Side-chain substitutions in a minibinder against the regulatory protein RecX

A protein surface that mixes hydrophobic side chains with charged ones poses a chemical problem: a binder has to cover the former without stranding the latter away from water or a suitable partner. The site considered here, on the regulatory protein RecX from Candidatus Ornithospirochaeta, was of this kind, with leucines set among arginines, lysines and acidic residues. All structures and binding outcomes described here were predicted by computation, and none was measured in an experiment.

Target sequence: MEAYDKAIKLLATREHTEKEMRAKLKQKGFSNADIDSAIARLIAENSLSERRFAESFIRSRLRKSPEGKALLRLRLKDKGTPASIADEVLSEAWESGMYLKPLAMYYSSIERKKGEESARITLLRKGFTERELKEALSLYFTVSESESIDIE

Starting minibinder, 90 residues: SKSLEDLKEALQILAQFILVKVESAIENGDYLEGAEELAEYAEELIEFAPKEANDPDEVREAIKKAKKRIAEEFGDDADDVEDEVEEILD

Co-folded model of the target and the binder:
Amino acid sequence: MEAYDKAIKLLATREHTEKEMRAKLKQKGFSNADIDSAIARLIAENSLSERRFAESFIRSRLRKSPEGKALLRLRLKDKGTPASIADEVLSEAWESGMYLKPLAMYYSSIERKKGEESARITLLRKGFTERELKEALSLYFTVSESESIDIE
Amino acid sequence: SKSLEDLKEALQILAQFILVKVESAIENGDYLEGAEELAEYAEELIEFAPKEANDPDEVREAIKKAKKRIAEEFGDDADDVEDEVEEILD
Repeated sequence: MEAYDKAIKLLATREHTEKEMRAKLKQKGFSNADIDSAIARLIAENSLSERRFAESFIRSRLRKSPEGKALLRLRLKDKGTPASIADEVLSEAWESGMYLKPLAMYYSSIERKKGEESARITLLRKGFTERELKEALSLYFTVSESESIDIE
Repeated sequence: SKSLEDLKEALQILAQFILVKVESAIENGDYLEGAEELAEYAEELIEFAPKEANDPDEVREAIKKAKKRIAEEFGDDADDVEDEVEEILD
């Protein structure tokens, strides 16, 4: 089986970074020359895309275990995503507001169980900023509506 | 800028970097000397600002110590996080 064919099978299951793909092909015993050739072909065909990996990674993390922009950037860079791509994809995700509902729901679930201080600390640990939390709560717990619902 | 909020954000990023590196070492099976102590240190930094009254000088000192620790432990791998922190504190 050629390196390219192995790489295509790996990509059929999920997106990969170039760093991750190289490591997997090397583990399978392919030479650096074969790996370089396969990677170049995959990139040219858009079968391997750093951008699609970053997009998929962010969506998955926000759905399963919400994390803030700064922490997600650190994770993407650790995975080998180029800084410019990580910044672009994260900026687009944050401009679209895809983190806001997951953040508000996660805060609410922790706050109900452990209180406001614990919820706030947990979200800061997950890489969210206080500014982001304030925005999410404002959208889902408006000042007058939140106060009215709890008291009335 | 150098507001207290920017200083706290910079400190959070440094602490999160340590946690990401510890988690990555565990996931990859890489040896990292003192990983548990590094994680505890990072957790203390994350909780430092929201739980205690502090002034900008205390946060600046914590940032200096975290940067030194990260450079000693991670060397060149820390370059990107150091750049990100400098952009915040610019």

In the starting model, binder helix 1 lay against target L71, L74, R75 and D78. Helix 2 met target I121 and R125, while helix 4 reached target R73, L74 and K77. Each candidate was made from, and compared with, the best design so far, called the current lead.

Candidate 1 carried E84R in helix 4, and the modelled interaction became much stronger. The glutamate had formed a salt bridge with target R73, whereas the arginine rested against that residue despite their like charges. Binder Q12 gained a hydrogen bond to the backbone of target L124, and binder D80 lost its salt bridge with target K77. These contacts did not readily explain so large a gain. The candidate became the current lead.

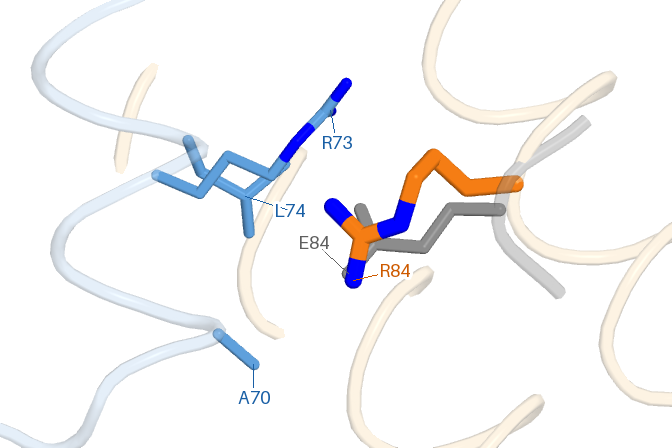
E84R beside target A70, R73 and L74, with the old side chain in gray, the new one in orange and target residues in blue. Here and below, any dashes link polar atoms that lie close in one sampled model; a bond that most other predictions lack is treated as absent in the text.

Candidate 2 introduced Q16P in helix 1, which greatly weakened the modelled interaction. In the current lead, the glutamine lay against target L71 and hydrogen-bonded to the backbone of target R125. With proline, the binder could not be placed reliably. Proline lacks the amide hydrogen needed within a helix and may have distorted this one. The substitution was discarded.

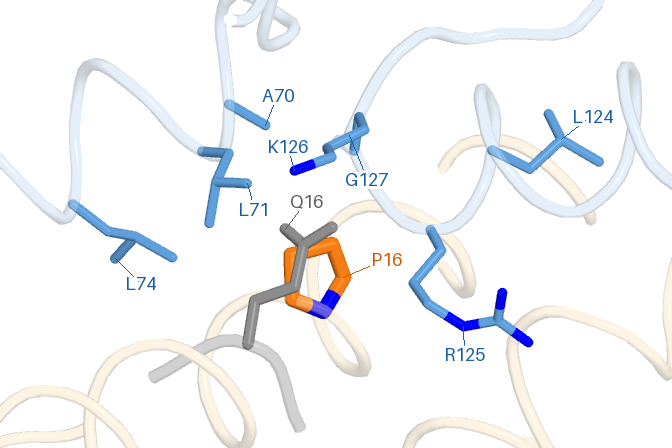
Q16P among target residues including L71, L74, L124 and R125.

With Q16L/I46F, candidate 3 gave a stronger modelled interaction. Leucine gave up the glutamine's hydrogen bond but kept the contact with target L71 and also packed against target R125 and G127. In helix 2, phenylalanine leaned on target R125, as isoleucine had. Better nonpolar packing was a plausible cause, although this comparison could not divide the credit. Both substitutions were carried forward.

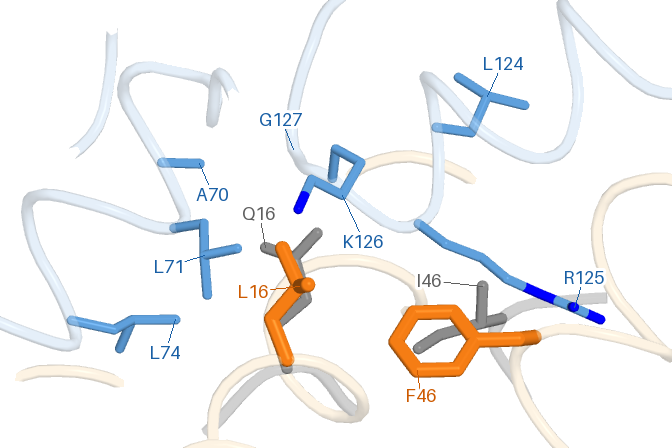
Q16L/I46F with target residues including L71, L124, R125 and G127.

Candidate 4 combined F46Y/D80S, and the modelled interaction grew far weaker. Tyrosine retained the contact with target R125 and added target L124. In helix 4, the aspartate had rested on target K77, but the shorter serine only grazed target R73 and K77. Binder L16 gained contact with target A70, while binder R84 lost a salt bridge to target D87 that was present in the current lead. Either substitution could have been responsible, and neither was kept.

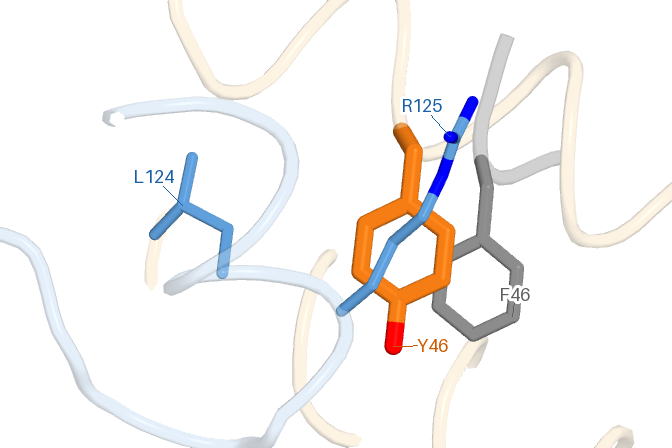
F46Y next to target L124 and R125.

In candidate 5, E43D in helix 2 left the modelled interaction about the same. Aspartate, shorter by a methylene group, preserved the salt bridge with target R125 but no longer packed against it, and binder L16 picked up contact with target A70. The length of this acidic side chain appeared to matter little, and the current lead was retained.

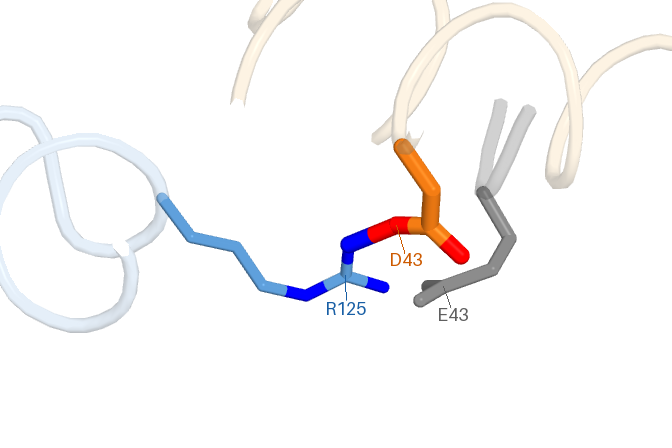
E43D beside target R125.

Candidate 6 placed V20K in helix 1 and had a much weaker modelled interaction. Valine had nestled against target L74, R75 and D78, and the lysine variant yielded no dependable bound arrangement. Although target D78 offered an opposite charge, a long, charged side chain probably could not be accommodated where a compact hydrophobic one had fitted. Valine stayed.

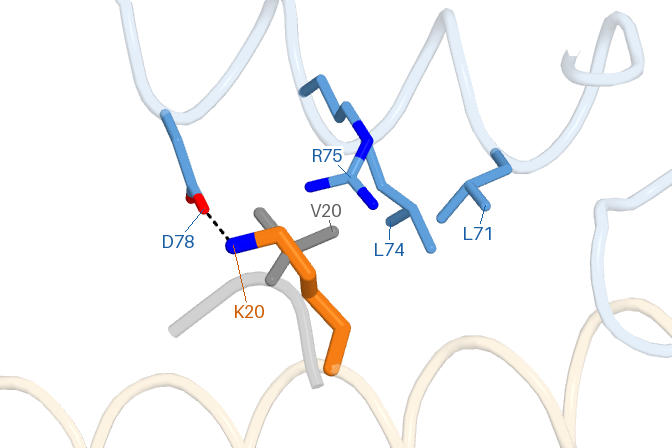
V20K with target L71, L74, R75 and D78.

The substitution in candidate 7, P50V in helix 2, strengthened the modelled interaction greatly. Proline had touched target I121 and L124. Valine kept the L124 contact, and its backbone formed a hydrogen bond with target R120. In helix 1, binder I13 also came against target A70. Removing the proline ring may have let the backbone settle more favorably while preserving a nonpolar surface. This candidate, now carrying Q16L/I46F/P50V/E84R, became the current lead.

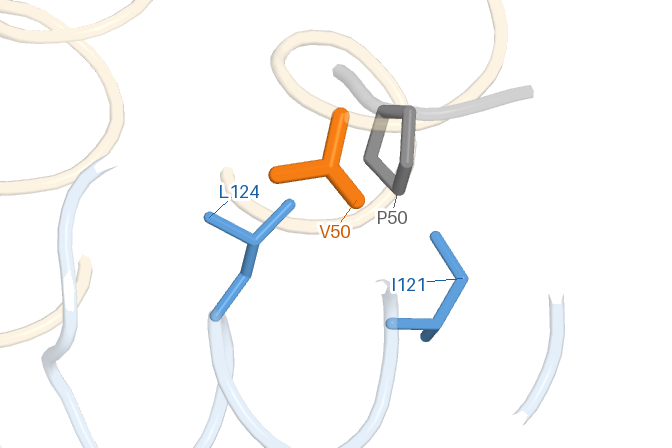
P50V near target I121 and L124.

Candidate 8 applied E43D to this new background, with no appreciable change in the modelled interaction. Glutamate and aspartate each formed a salt bridge with target R125, perhaps because the flexible arginine could adjust to either length. The substitution was not adopted.

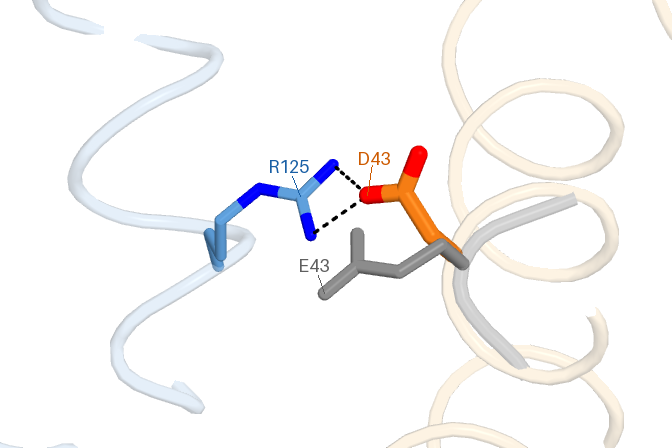
E43D and target R125.

For candidate 9, R84Y, the modelled interaction held roughly steady. Arginine had lain against target R73 and paired with target D87. Tyrosine gave up both that salt bridge and the close approach of like charges, and packed against target A70 and R73. Since a neutral ring served about as well, the earlier gain from E84R may have owed more to removing glutamate than to adding a positive charge. R84 remained in the current lead.

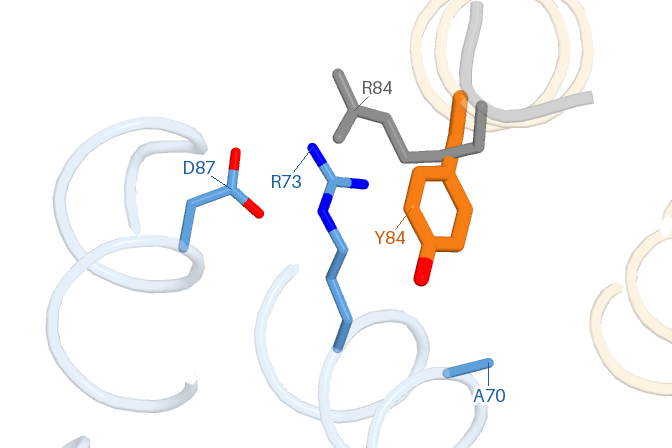
R84Y with target A70, R73 and D87.

Candidate 10 brought E5W to the beginning of helix 1, and the modelled interaction was essentially unchanged. A salt bridge with target K134 was exchanged for packing of the tryptophan against target E130 and R131. The contacts may have been of similar worth, or this outlying position may have contributed little. Glutamate was kept.

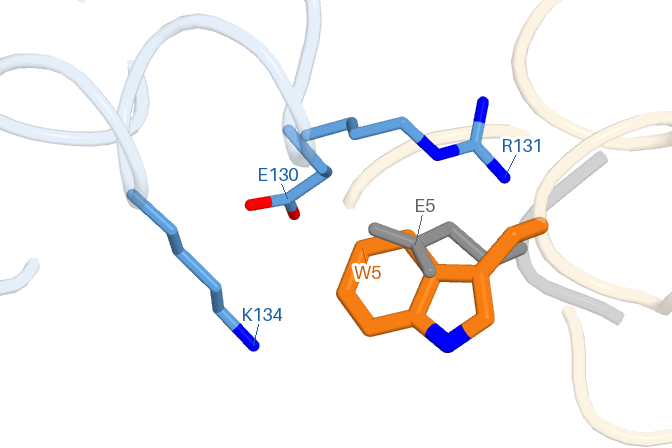
E5W beside target E130, R131 and K134.

Candidate 11 carried V50D, which made the modelled interaction weaker. Aspartate formed a salt bridge with target R125 but lost the valine's packing against target L124 and its backbone hydrogen bond to target R120. Although binder L16 gained contact with target L71, binder E9 left target T129, and binder Q12 lost its hydrogen bonds to the backbone of target L124 and F128. The new charge pair apparently did not repay these losses, and it was set aside.

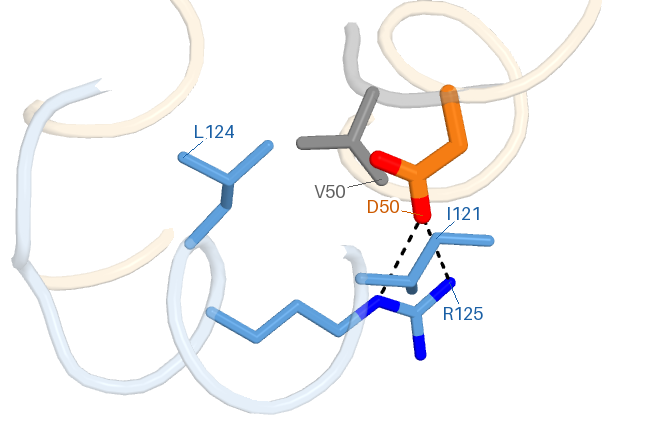
V50D with target I121, L124 and R125.

In candidate 12, L16Q restored the starting residue, and the modelled interaction weakened sharply. Leucine made only glancing contact with target L74, R125 and G127 in the current lead, whereas glutamine hydrogen-bonded to the backbone of R125. However, binder Q12 lost its bonds to the target backbone, and binder E47 lost its salt bridge with target R125. This reversion isolated the value of leucine, which was retained and may have helped mainly by allowing the surrounding contacts to form.

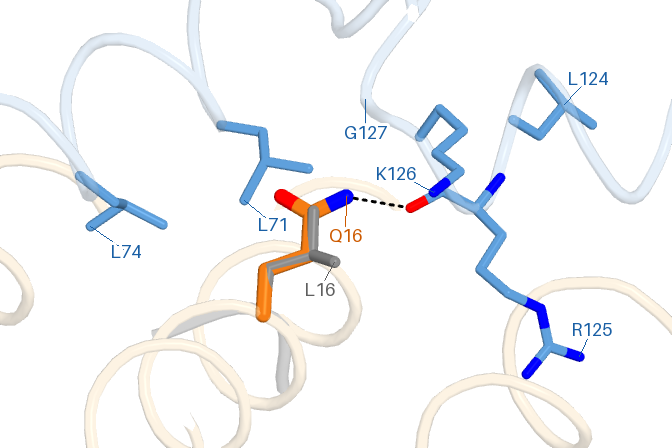
L16Q among target residues including L74, L124, R125 and G127.

Candidate 13 paired E23N/S24T in helix 1, and a weaker modelled interaction resulted. Glutamate had formed a salt bridge with target R75 and serine a hydrogen bond with target D78, but neither replacement held a consistent contact. Binder V20 also drew away from those target residues, and binder K21 lost its salt bridge with D78. New contacts of binder E5 with target R131 and binder L16 with target R125 evidently did not compensate. This stretch of helix seemed to have loosened, through either substitution or both, and the pair was dropped.

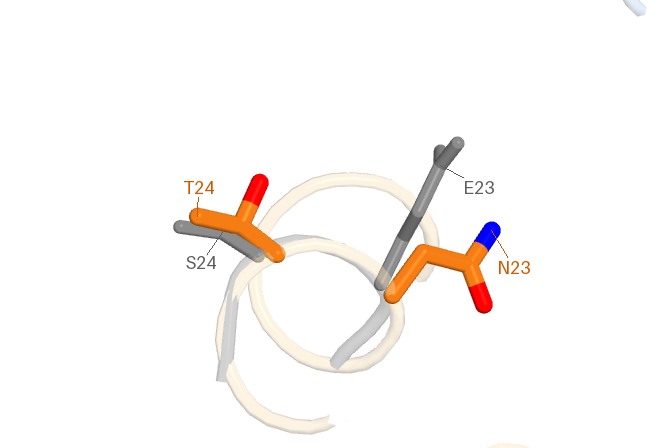
E23N/S24T, with the old binder overlaid on the new pose and no target residue near enough to be drawn.

With Q12V/F17M in helix 1, the modelled interaction of candidate 14 got weaker. Valine, having no side-chain amide, could not reproduce the glutamine's hydrogen bonds to the backbone of target L124 and F128, and merely brushed L124. Methionine lay against target L74, as phenylalanine had. Binder V20 lost contact with target R75, and the salt bridges from binder K21 to target D78 and binder E47 to target R125 disappeared. The missing hydrogen bonds offered one explanation, but an effect of removing the aromatic ring could not be excluded. Neither substitution was carried forward.

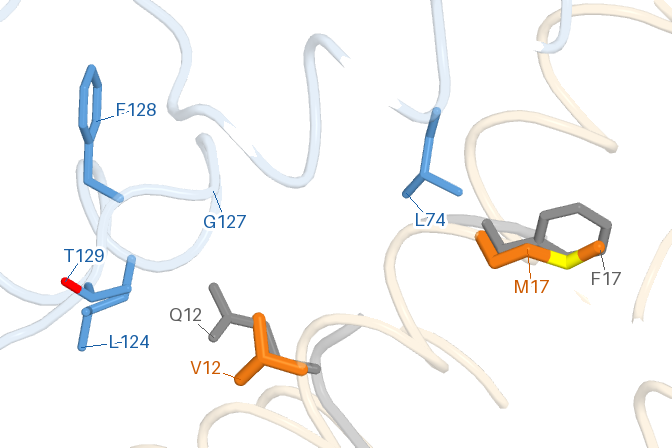
Q12V/F17M with target L74, L124, G127, F128 and T129.

Candidate 15, E43L, showed a modelled interaction comparable to that of the current lead. Leucine abolished the salt bridge with target R125 and scarcely reached that residue. The charge at this position therefore seemed dispensable, possibly because binder E47 also paired with the same arginine. The current lead stood.

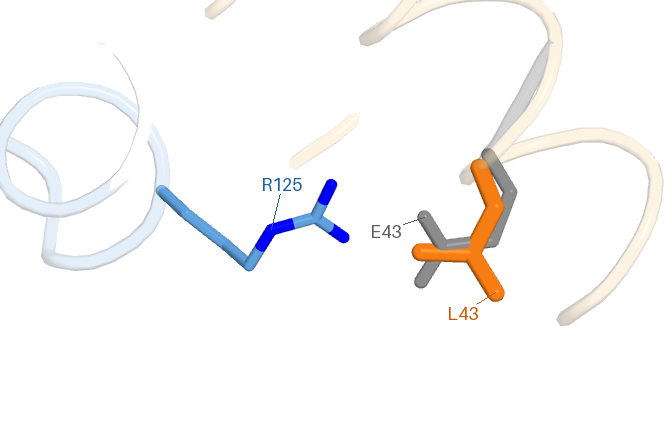
E43L near target R125.

Candidate 16 contained F46Y alone, and the modelled interaction weakened. Both rings packed against target L124 and R125, and tyrosine added a hydrogen bond to the L124 backbone. Binder Q12 lost its own bond to that backbone, and binder V50 lost its bond to target R120, although binder E27 gained a salt bridge with target K79. The hydroxyl may have displaced an existing partner, which could also have contributed to the result of candidate 4. Phenylalanine was retained.

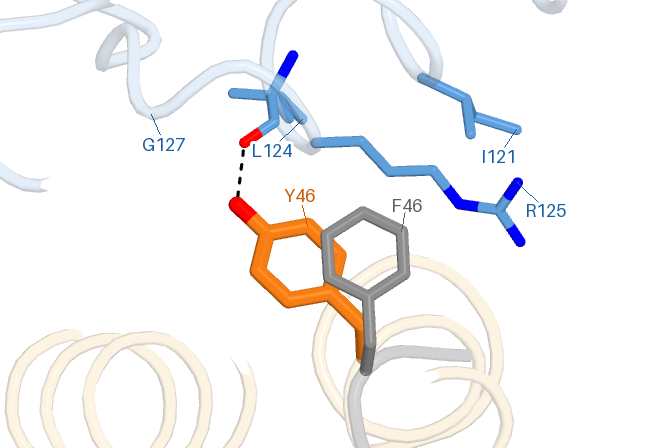
F46Y with target I121, L124, R125 and G127.

In candidate 17, L16Y produced a weaker modelled interaction. Where leucine had touched the target lightly, tyrosine packed against target A70, L71 and G127 and hydrogen-bonded to the backbone of target L124. Earlier in helix 1, binder D6 and E9 lost their salt bridges with target R131, and E9 left target T129. The larger ring may have shifted the helix, gaining local contacts at the expense of distant ones. It was not kept.

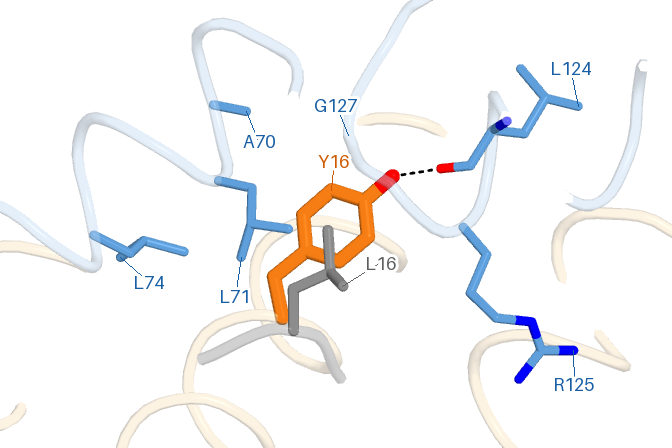
L16Y among target residues including A70, L71, L124 and G127.

The best design overall was candidate 7, Q16L/I46F/P50V/E84R. Its interface was predicted with confidence, and its modelled interaction was much stronger than that of the starting design.

Final sequence: SKSLEDLKEALQILALFILVKVESAIENGDYLEGAEELAEYAEELFEFAVKEANDPDEVREAIKKAKKRIAEEFGDDADDVEDRVEEILD

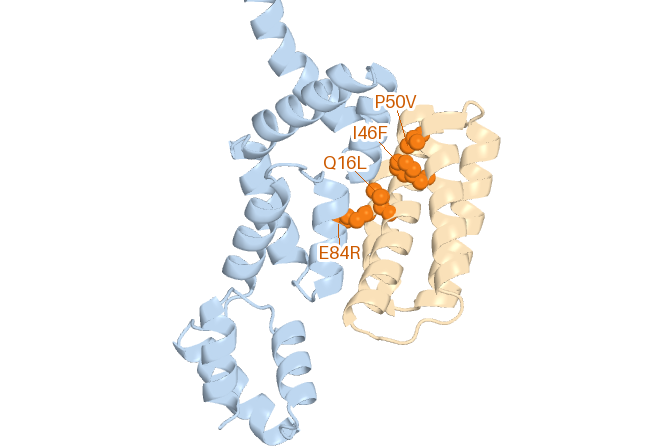
The whole final complex, with the target in pale blue, the binder in pale orange and the side chains that differ from the start as orange spheres.

Taken together, the predictions favored a binder with nonpolar side chains of suitable size, flanked by polar contacts. In helix 1, this meant compact V20 against target L74, R75 and D78, and leucine at position 16 in preference to glutamine or tyrosine. They also favored keeping binder Q12 at the backbone of target L124 and F128, F17 on target L74, and E23 and S24 opposite target R75 and D78, although these positions were changed only in pairs. In helix 2, the preferred residues near target L124 were valine at position 50 and phenylalanine over tyrosine at 46. In helix 4, position 84 accepted arginine or tyrosine beside target R73, while positions 5 and 43 elsewhere in the binder tolerated the replacements tried.

The predictions disfavored proline at binder positions 16 and 50, lysine at 20, aspartate at 50 and glutamate at 84. They also argued against adding a hydrogen bond or salt bridge at target L124 or R125 when it came at the cost of contacts the binder already made.